# Redesigning a minibinder for flagellar assembly factor FliW

The target is flagellar assembly factor FliW from an unclassified Oribacterium.

Target sequence: MELQTKDYGSIEYEEEDLFFFPDGLFGFPEIKHFLPLCLNEQEDSTMLLLHGVENPSIAFVVLDPFSIEPNYAPRLTPEELGYLGAGSEAELSYYVTCALKNDYLDNTVNLKCPLVMNPANRRCMQVIMEDSPYDYRKSLREFASIGEE

Starting binder sequence: GITLEELRKLVKEIMDLYDKVKEGKATKEELNKKMKEVYNSIDSPYLKQALMIEVMLEMRKRR

Structure prediction before any mutation:
Amino acid sequence: MELQTKDYGSIEYEEEDLFFFPDGLFGFPEIKHFLPLCLNEQEDSTMLLLHGVENPSIAFVVLDPFSIEPNYAPRLTPEELGYLGAGSEAELSYYVTCALKNDYLDNTVNLKCPLVMNPANRRCMQVIMEDSPYDYRKSLREFASIGEE
Amino acid sequence: GITLEELRKLVKEIMDLYDKVKEGKATKEELNKKMKEVYNSIDSPYLKQALMIEVMLEMRKRR
């Protein structure tokens, strides 16, 4: 299968590569399939580019929240765990969306509303952890300072 | 425009230079110059920021 991206042409993919969001993302309920792409040549990066299959002009940068907040402790309701087909939070993978700014030092991530994926079935949902202490706009500035160490 | 493979190559070039800086075989100034050149060579604001985030995360992983 082939996906026409806005920024770098066509990408070949297999159906098993897709993340499946039965209810889409907040603001994009109609986009149910996302193709994840890595910029790391080994394809083991903690950052992914997500492209909407139903609308390839819709794209997100997502990253592993544990790389930013090592004590990240997501908690899901029993209903959310059931929706994902998981027995516990430990069975799931977590990604957070980035809000991209003109200056890359000002980029933020949404730690309060992770994208949650069950790797056993690739079923995904975006959750809001209302009672959590996490920010909707956690700054990446302290992590984007290259060459300062 | 730029291809996904070209993007991956640019990330690799930056990370190879970063590894050389850690080994004392290159300078931080050379790394910063390379990163600025790569950043300025990309027209897409989305891809510029995605590349910088990727590089940031890889550097943290390798430190």
């Amino acid at each position: 299968m082939e996906l026409q991206t806005k920024d770098y042409g066509s990408i070949e993919y297999e159906e098993e590569d897709l993340f499946f969001f039965p209810d889409g993302l907040f603001g994009f309920p109609e986009i149910k399939h996302f193709l994840p792409l890595c910029l790391n040549e080994q394809e083991d990066s903690t950052m992914l580019l997500l492209h909407g299959v139903e609308n390839p002009s819709i794209a997100f940068v997502v990253l592993d929240p544990f790389s930013i907040e090592p004590n990240y402790a997501p908690r899901l309701t029993p209903e959310e765990l059931g929706y994902l087909g998981a027995g516990s939070e430990a069975e799931l993978s977590y990604y957070v969306t980035c809000a991209l700014k003109n200056d890359y030092l000002d980029n933020t991530v949404n730690l309060k509303c992770p994208l949650v994926m069950n790797p056993a079935n690739r079923r995904c949902m975006q959750v809001i952890m209302e009672d959590s202490p996490y920010d909707y706009r956690k700054s990446l500035r302290e992590f984007a300072s290259i060459g300062e160490e | 425009g730029i291809t996904l493979e070209e993007l991956r190559k640019l990330v690799k070039e930056i990370m190879d230079l970063y590894d050389k800086v850690k080994e004392g075989k290159a300078t931080k100034e050379e790394l910063n110059k390379k990163m600025k050149e790569v950043y300025n060579s990309i027209d897409s604001p989305y891809l510029k920021q995605a590349l910088m985030i990727e590089v940031m995360l890889e550097m943290r992983k390798r430190r």

All structures here are computed, and the effects on binding are predictions that no experiment has tested.

## The rim of the interface

Trial 1. What happens with K12->F, in the binder's first helix?

Prediction: Affinity is essentially unchanged, so the starting design remains the baseline. Neither lysine nor phenylalanine keeps a steady contact with the target. An aromatic ring presumably has little to offer when it has no surface to rest against.

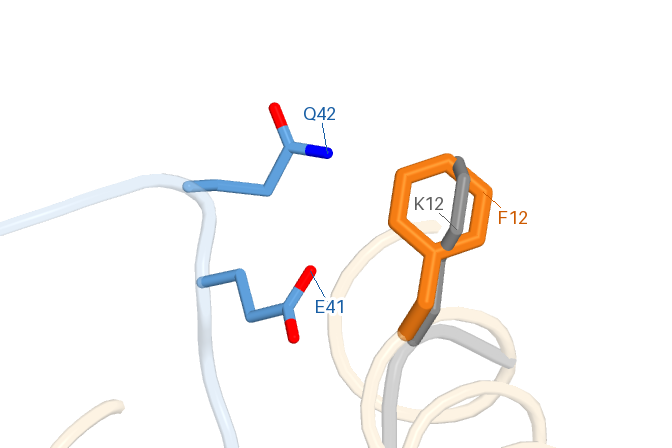
The binder's K12->F near target E41 and Q42, with the old side chain gray, the new one orange and target residues blue. Here and below, any dashes link polar atoms that lie close in one sampled model; the text follows the consensus of the predictions, so the two can differ.

Trial 2. How does K61->L, near the end of helix 3, fare?

Prediction: It finishes about level with the baseline and is not kept. The lysine forms a salt bridge with target D44, whereas leucine packs against target T46. Trading a charge pair for a nonpolar contact appears to be an even exchange here.

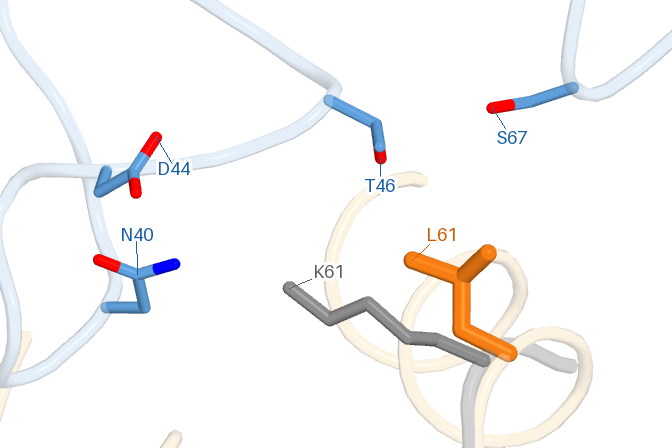
K61->L beside target N40, D44, T46 and S67.

Trial 3. What does N32->I do in helix 2?

Prediction: Affinity is higher, and I32 joins the baseline. Asparagine only grazes target I146, while isoleucine packs against it, and binder Y18 gains a contact with target E149. A fuller fit against this end of the target may help, although binder M59 loses its own contact with I146.

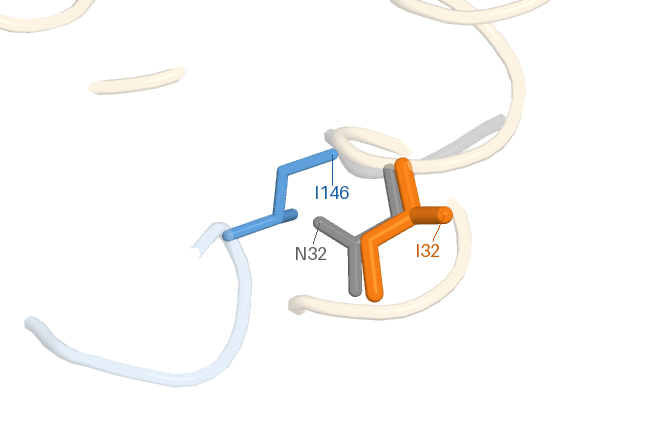
N32->I next to target I146.

## The center of the interface and its flanks

Trial 4. What follows from making A50->Q and K61->E together in helix 3?

Prediction: The pair comes out far behind and is discarded. In the baseline, A50 lightly brushes target L39, M47, L49 and V61, and K61 hydrogen-bonds to the backbone of target D44. The variant yields no reliable bound arrangement. Glutamine might crowd the nonpolar patch, or glutamate might repel D44, but this trial cannot separate the two.

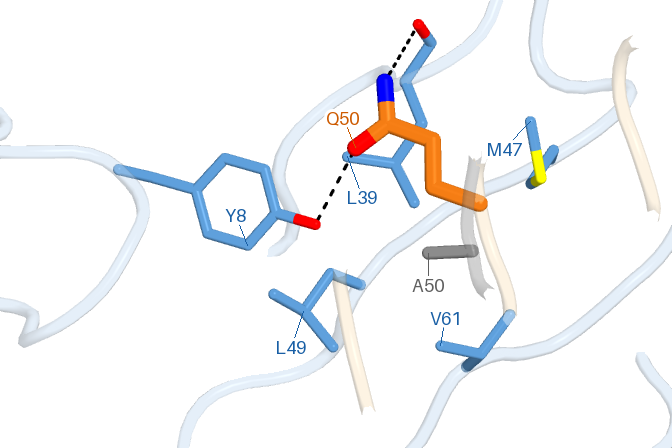
A50->Q among target Y8, L39, M47, L49 and V61.

Trial 5. How does shortening a helix 3 side chain with Q49->N turn out?

Prediction: The design comes out ahead, and N49 is carried forward. Like glutamine, asparagine packs on target L100 and Y104 and hydrogen-bonds to N107 and the K101 backbone. The bond to the target's N102 backbone disappears, while binder Y39 now meets target Y104. The shorter amide may let the surfaces settle together more comfortably.

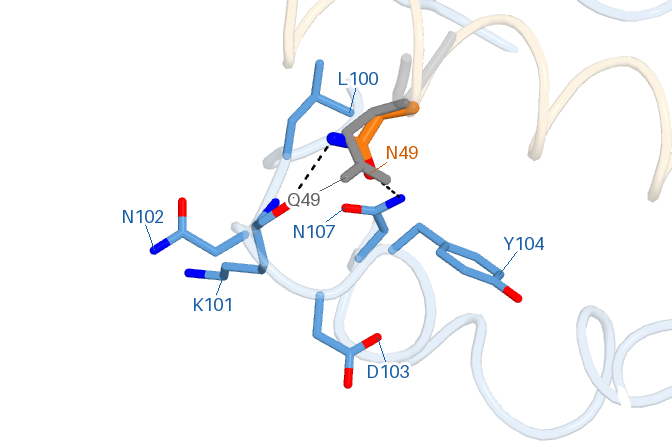
Q49->N with target L100, K101, N102, D103, Y104 and N107.

Trial 6. What if helix 2 takes a negative charge through I32->E?

Prediction: There is no clear difference in affinity, so I32 stays. In the current baseline model the isoleucine rests on target E149; glutamate rests on target I146 instead. Since a charged residue does about as well, the earlier gain at this position probably reflects something other than hydrophobicity alone.

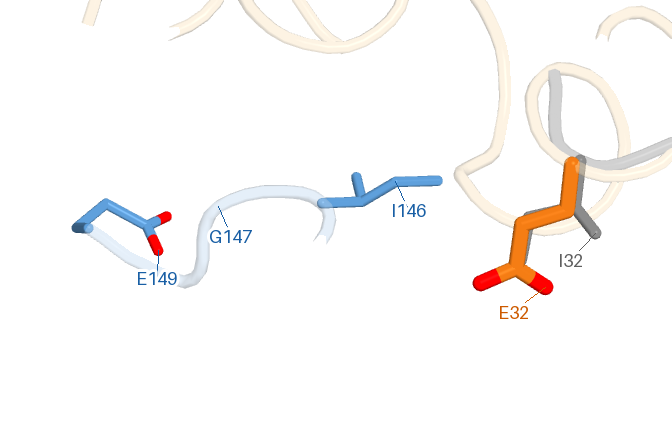
I32->E near target I146, G147 and E149.

Trial 7. What is the effect of A50->F, in helix 3, on its own?

Prediction: Affinity is much lower, and the baseline keeps its alanine. Where the methyl group lightly touches target L39, M47, L49 and V61, the phenylalanine variant cannot be placed on the target with confidence. A ring suits these nonpolar neighbors chemically, so the likely problem is size. Light contact need not mean spare room.

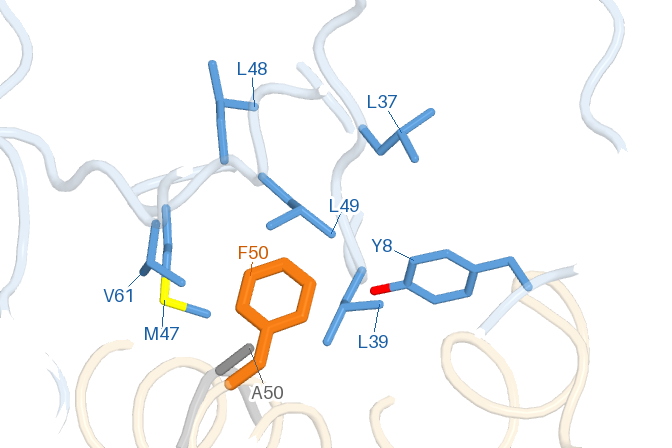
A50->F among target Y8, L37, L39, M47, L48, L49 and V61.

Trial 8. How does the design respond to R8->Y in helix 1?

Prediction: It falls far behind, and R8 is retained. Both side chains pack on target L39, and both residues hydrogen-bond to the backbone of target C38. Tyrosine adds packing on target N40 and E41 but gives up arginine's salt bridge with E41. Elsewhere, binder L4 loses target I11 and binder Y46 loses target L100. The missing charge, a shifted fit or both could be responsible.

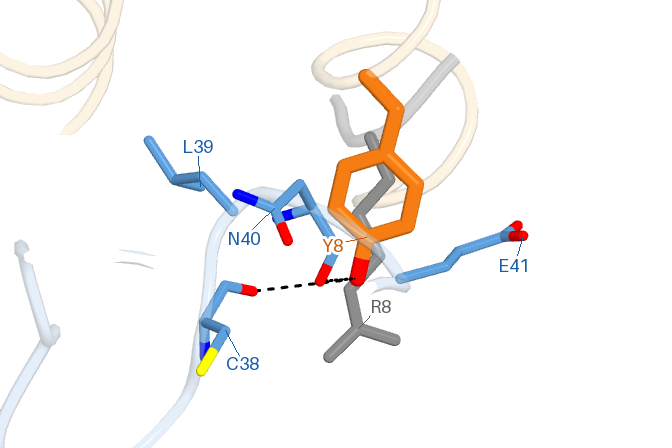
R8->Y alongside target C38, L39, N40 and E41.

Trial 9. What comes of K28->R in helix 2?

Prediction: Affinity stays about where it was, and the baseline is unchanged. Lysine has no steady partner in this model, whereas arginine packs on target G147 and hydrogen-bonds to its backbone. That residue lies near the end of the target chain, where an exposed hydrogen bond may be worth little.

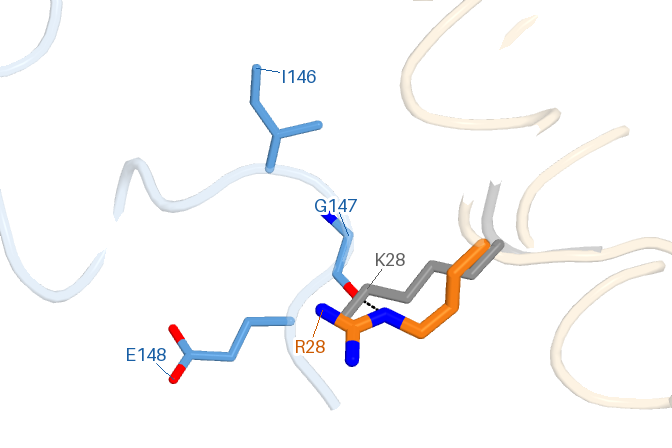
K28->R near target I146, G147 and E148.

## Helix 3 and its neighbors

Trial 10. What does removing a hydroxyl with Y46->F do at the start of helix 3?

Prediction: The replacement raises predicted affinity and enters the baseline. Tyrosine packs on target A59, F60, V61 and L100 and hydrogen-bonds to the F60 backbone. Phenylalanine gives up that bond, keeps the packing and also reaches target D7 and L49. The ring seems to sit better in this largely nonpolar site without a polar tip to accommodate.

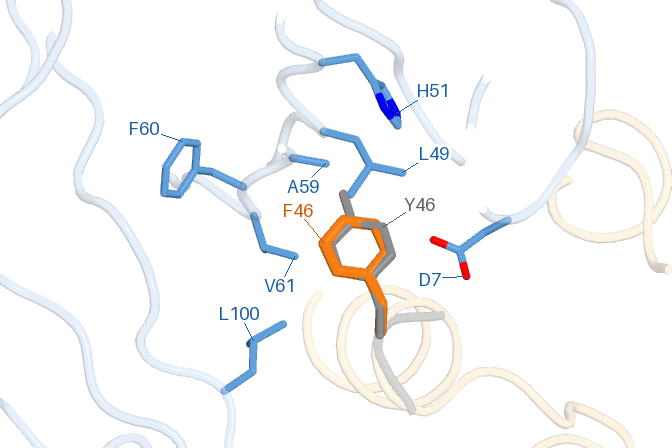
Y46->F with target D7, L49, H51, A59, F60, V61 and L100.

Trial 11. What happens when E54->Q removes a charge from helix 3?

Prediction: The two designs are roughly tied, so E54 remains. Both residues pack on target L39 and M47. Glutamate hydrogen-bonds to target N40, while glutamine simply packs against it, suggesting that neither the charge nor this bond is essential.

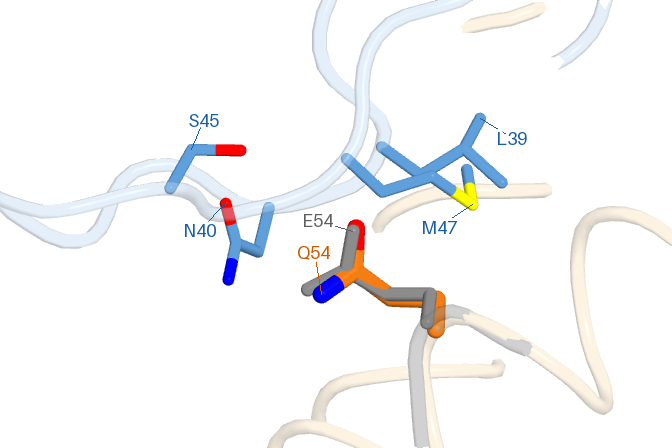
E54->Q beside target L39, N40, S45 and M47.

Trial 12. How does K28->H fare in helix 2?

Prediction: Affinity hardly moves, and the replacement is dropped. Lysine skims target I146, G147 and E148, and histidine skims only I146. With lysine, arginine and histidine all performing alike, this position appears to contribute little.

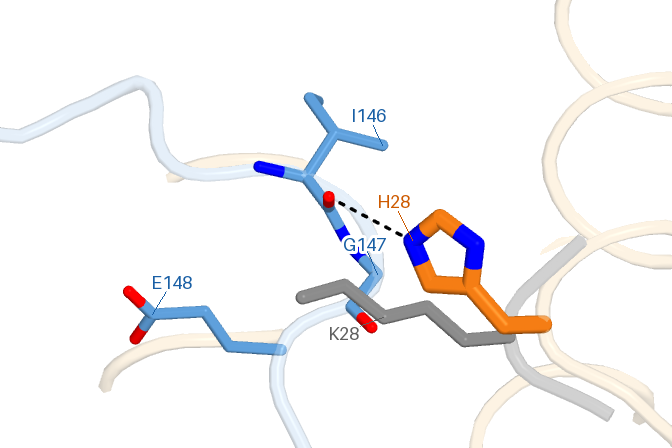
K28->H near target I146, G147 and E148.

Trial 13. What results from combining S44->N, in the loop before helix 3, with A50->M?

Prediction: The combination trails the baseline by a wide margin and is set aside. Asparagine preserves serine's hydrogen bond to target D7. Methionine packs on target L39, M47, L49 and V61, which alanine only brushes, but binder F46 loses target D7, A59 and F60. A larger residue at 50 may pry the neighboring ring from its site. That fits the other trials at 50, though N44 could share the blame.

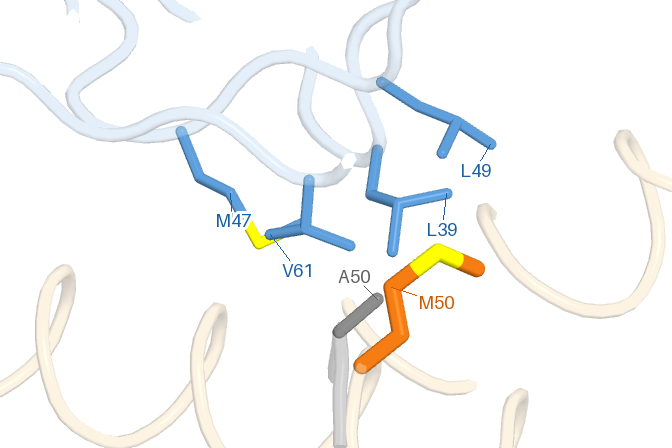
A50->M among target L39, M47, L49 and V61.

## Along helix 3 and into the binder's tail

Trial 14. What does R60->K change, late in helix 3?

Prediction: Affinity is much the same, and R60 stays in the baseline. Both residues are long and positively charged, and both lie against target F143. The contact apparently does not depend on arginine's guanidinium group.

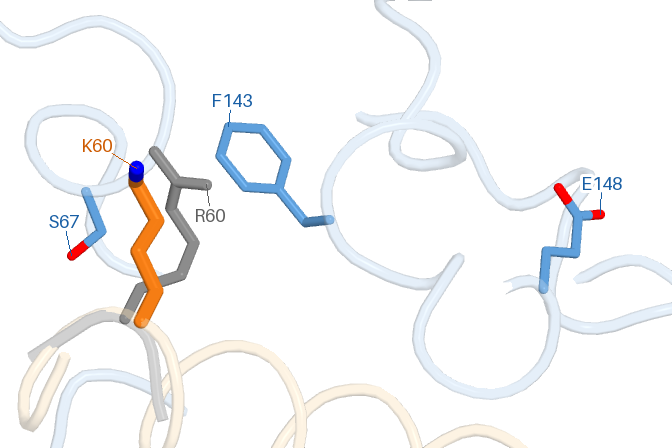
R60->K with target S67, F143 and E148.

Trial 15. How do E58->M and R60->D perform together in helix 3?

Prediction: The pair comes out ahead, and both replacements pass into the baseline. E58 only grazes target N40 and Q42, while methionine packs on N40. Aspartate keeps arginine's contact with target F143 despite the reversed charge, and binder R8 regains a salt bridge with target E41. Removing a negative charge near the target's acidic loop could help, but neither replacement is tested alone, so neither can claim the gain.

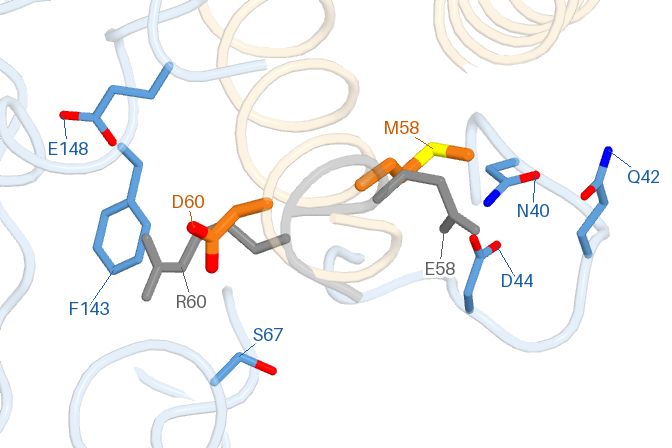
E58->M and R60->D with target N40, Q42, D44, S67, F143 and E148.

Trial 16. What is the result of F46->L at the start of helix 3?

Prediction: Affinity is lower, so F46 is kept. Phenylalanine spans target D7, L49, A59, F60, V61 and L100, of which leucine retains only L49. Binder N49 also loses its hydrogen bond to the target's K101 backbone. Leucine is nonpolar too, but it is probably too small to cover the surface that a ring does.

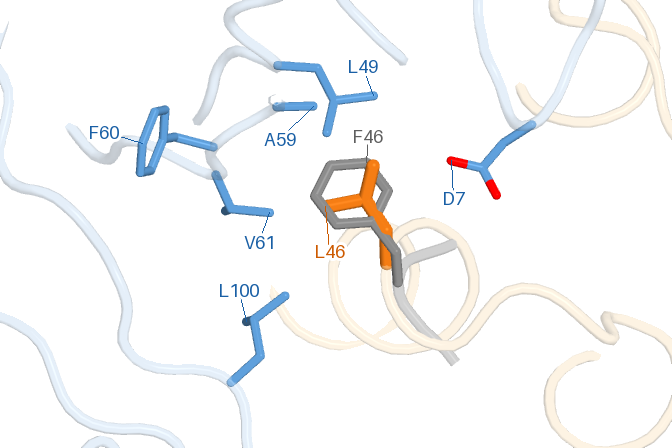
F46->L with target D7, L49, A59, F60, V61 and L100.

Trial 17. What about R63->K, at the binder's C-terminus?

Prediction: The variant draws level with the baseline and is not adopted. Arginine has no lasting target contact in this model, and lysine only just reaches target S145. Swapping one positive residue for another at so loosely engaged a position plausibly changes little.

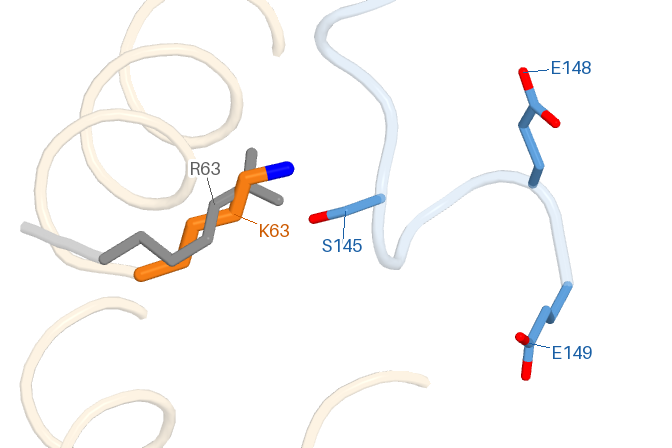
R63->K near target S145, E148 and E149.

## What FliW wants from a binder

The best design overall comes from trial 15 and carries N32->I, Y46->F, Q49->N, E58->M and R60->D. Its predicted affinity is much higher than that of the starting design, and its interface is modeled with confidence.

Final binder sequence: GITLEELRKLVKEIMDLYDKVKEGKATKEELIKKMKEVYNSIDSPFLKNALMIEVMLMMDKRR

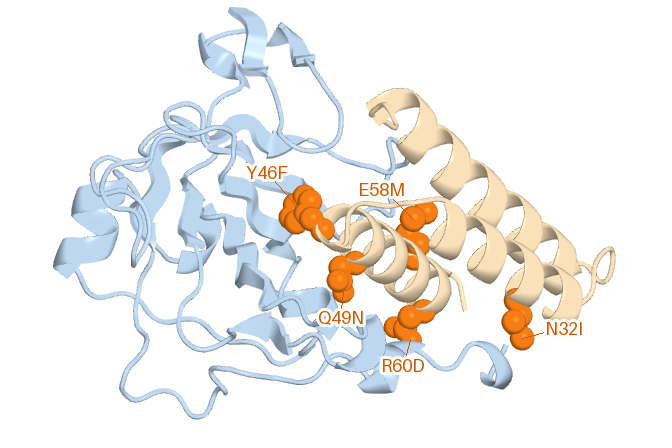
The whole final complex, with the target pale blue, the binder pale orange and side chains that differ from the start shown as orange spheres.

The predictions favor an interface built on binder helix 3. Position 46 does best with phenylalanine, ahead of tyrosine and leucine, lying across the target's strand residues L49, A59, F60 and V61. Position 49 prefers the short amide of asparagine, which hydrogen-bonds to target K101 and N107. Position 50 should stay small, since every design with something larger than alanine falls far behind, although only phenylalanine is tested alone. Binder M52, I53, M56 and L57, never varied here, supply nonpolar packing on target residues including M47, L63, Y104 and F143.

In helix 1, the models favor arginine over tyrosine at position 8, facing target E41, while the untested L4 and L7 rest on target Y8 and its neighbors. Isoleucine or glutamate is preferred to asparagine at binder position 32, and M58 and D60 are favored as a pair. Binder positions 12, 28, 54 and 63 tolerate the replacements tried, as does 61 with leucine. The changes to avoid, as far as the predictions go, are adding bulk at 50, removing the ring at 46 and trading the arginine at 8 for tyrosine.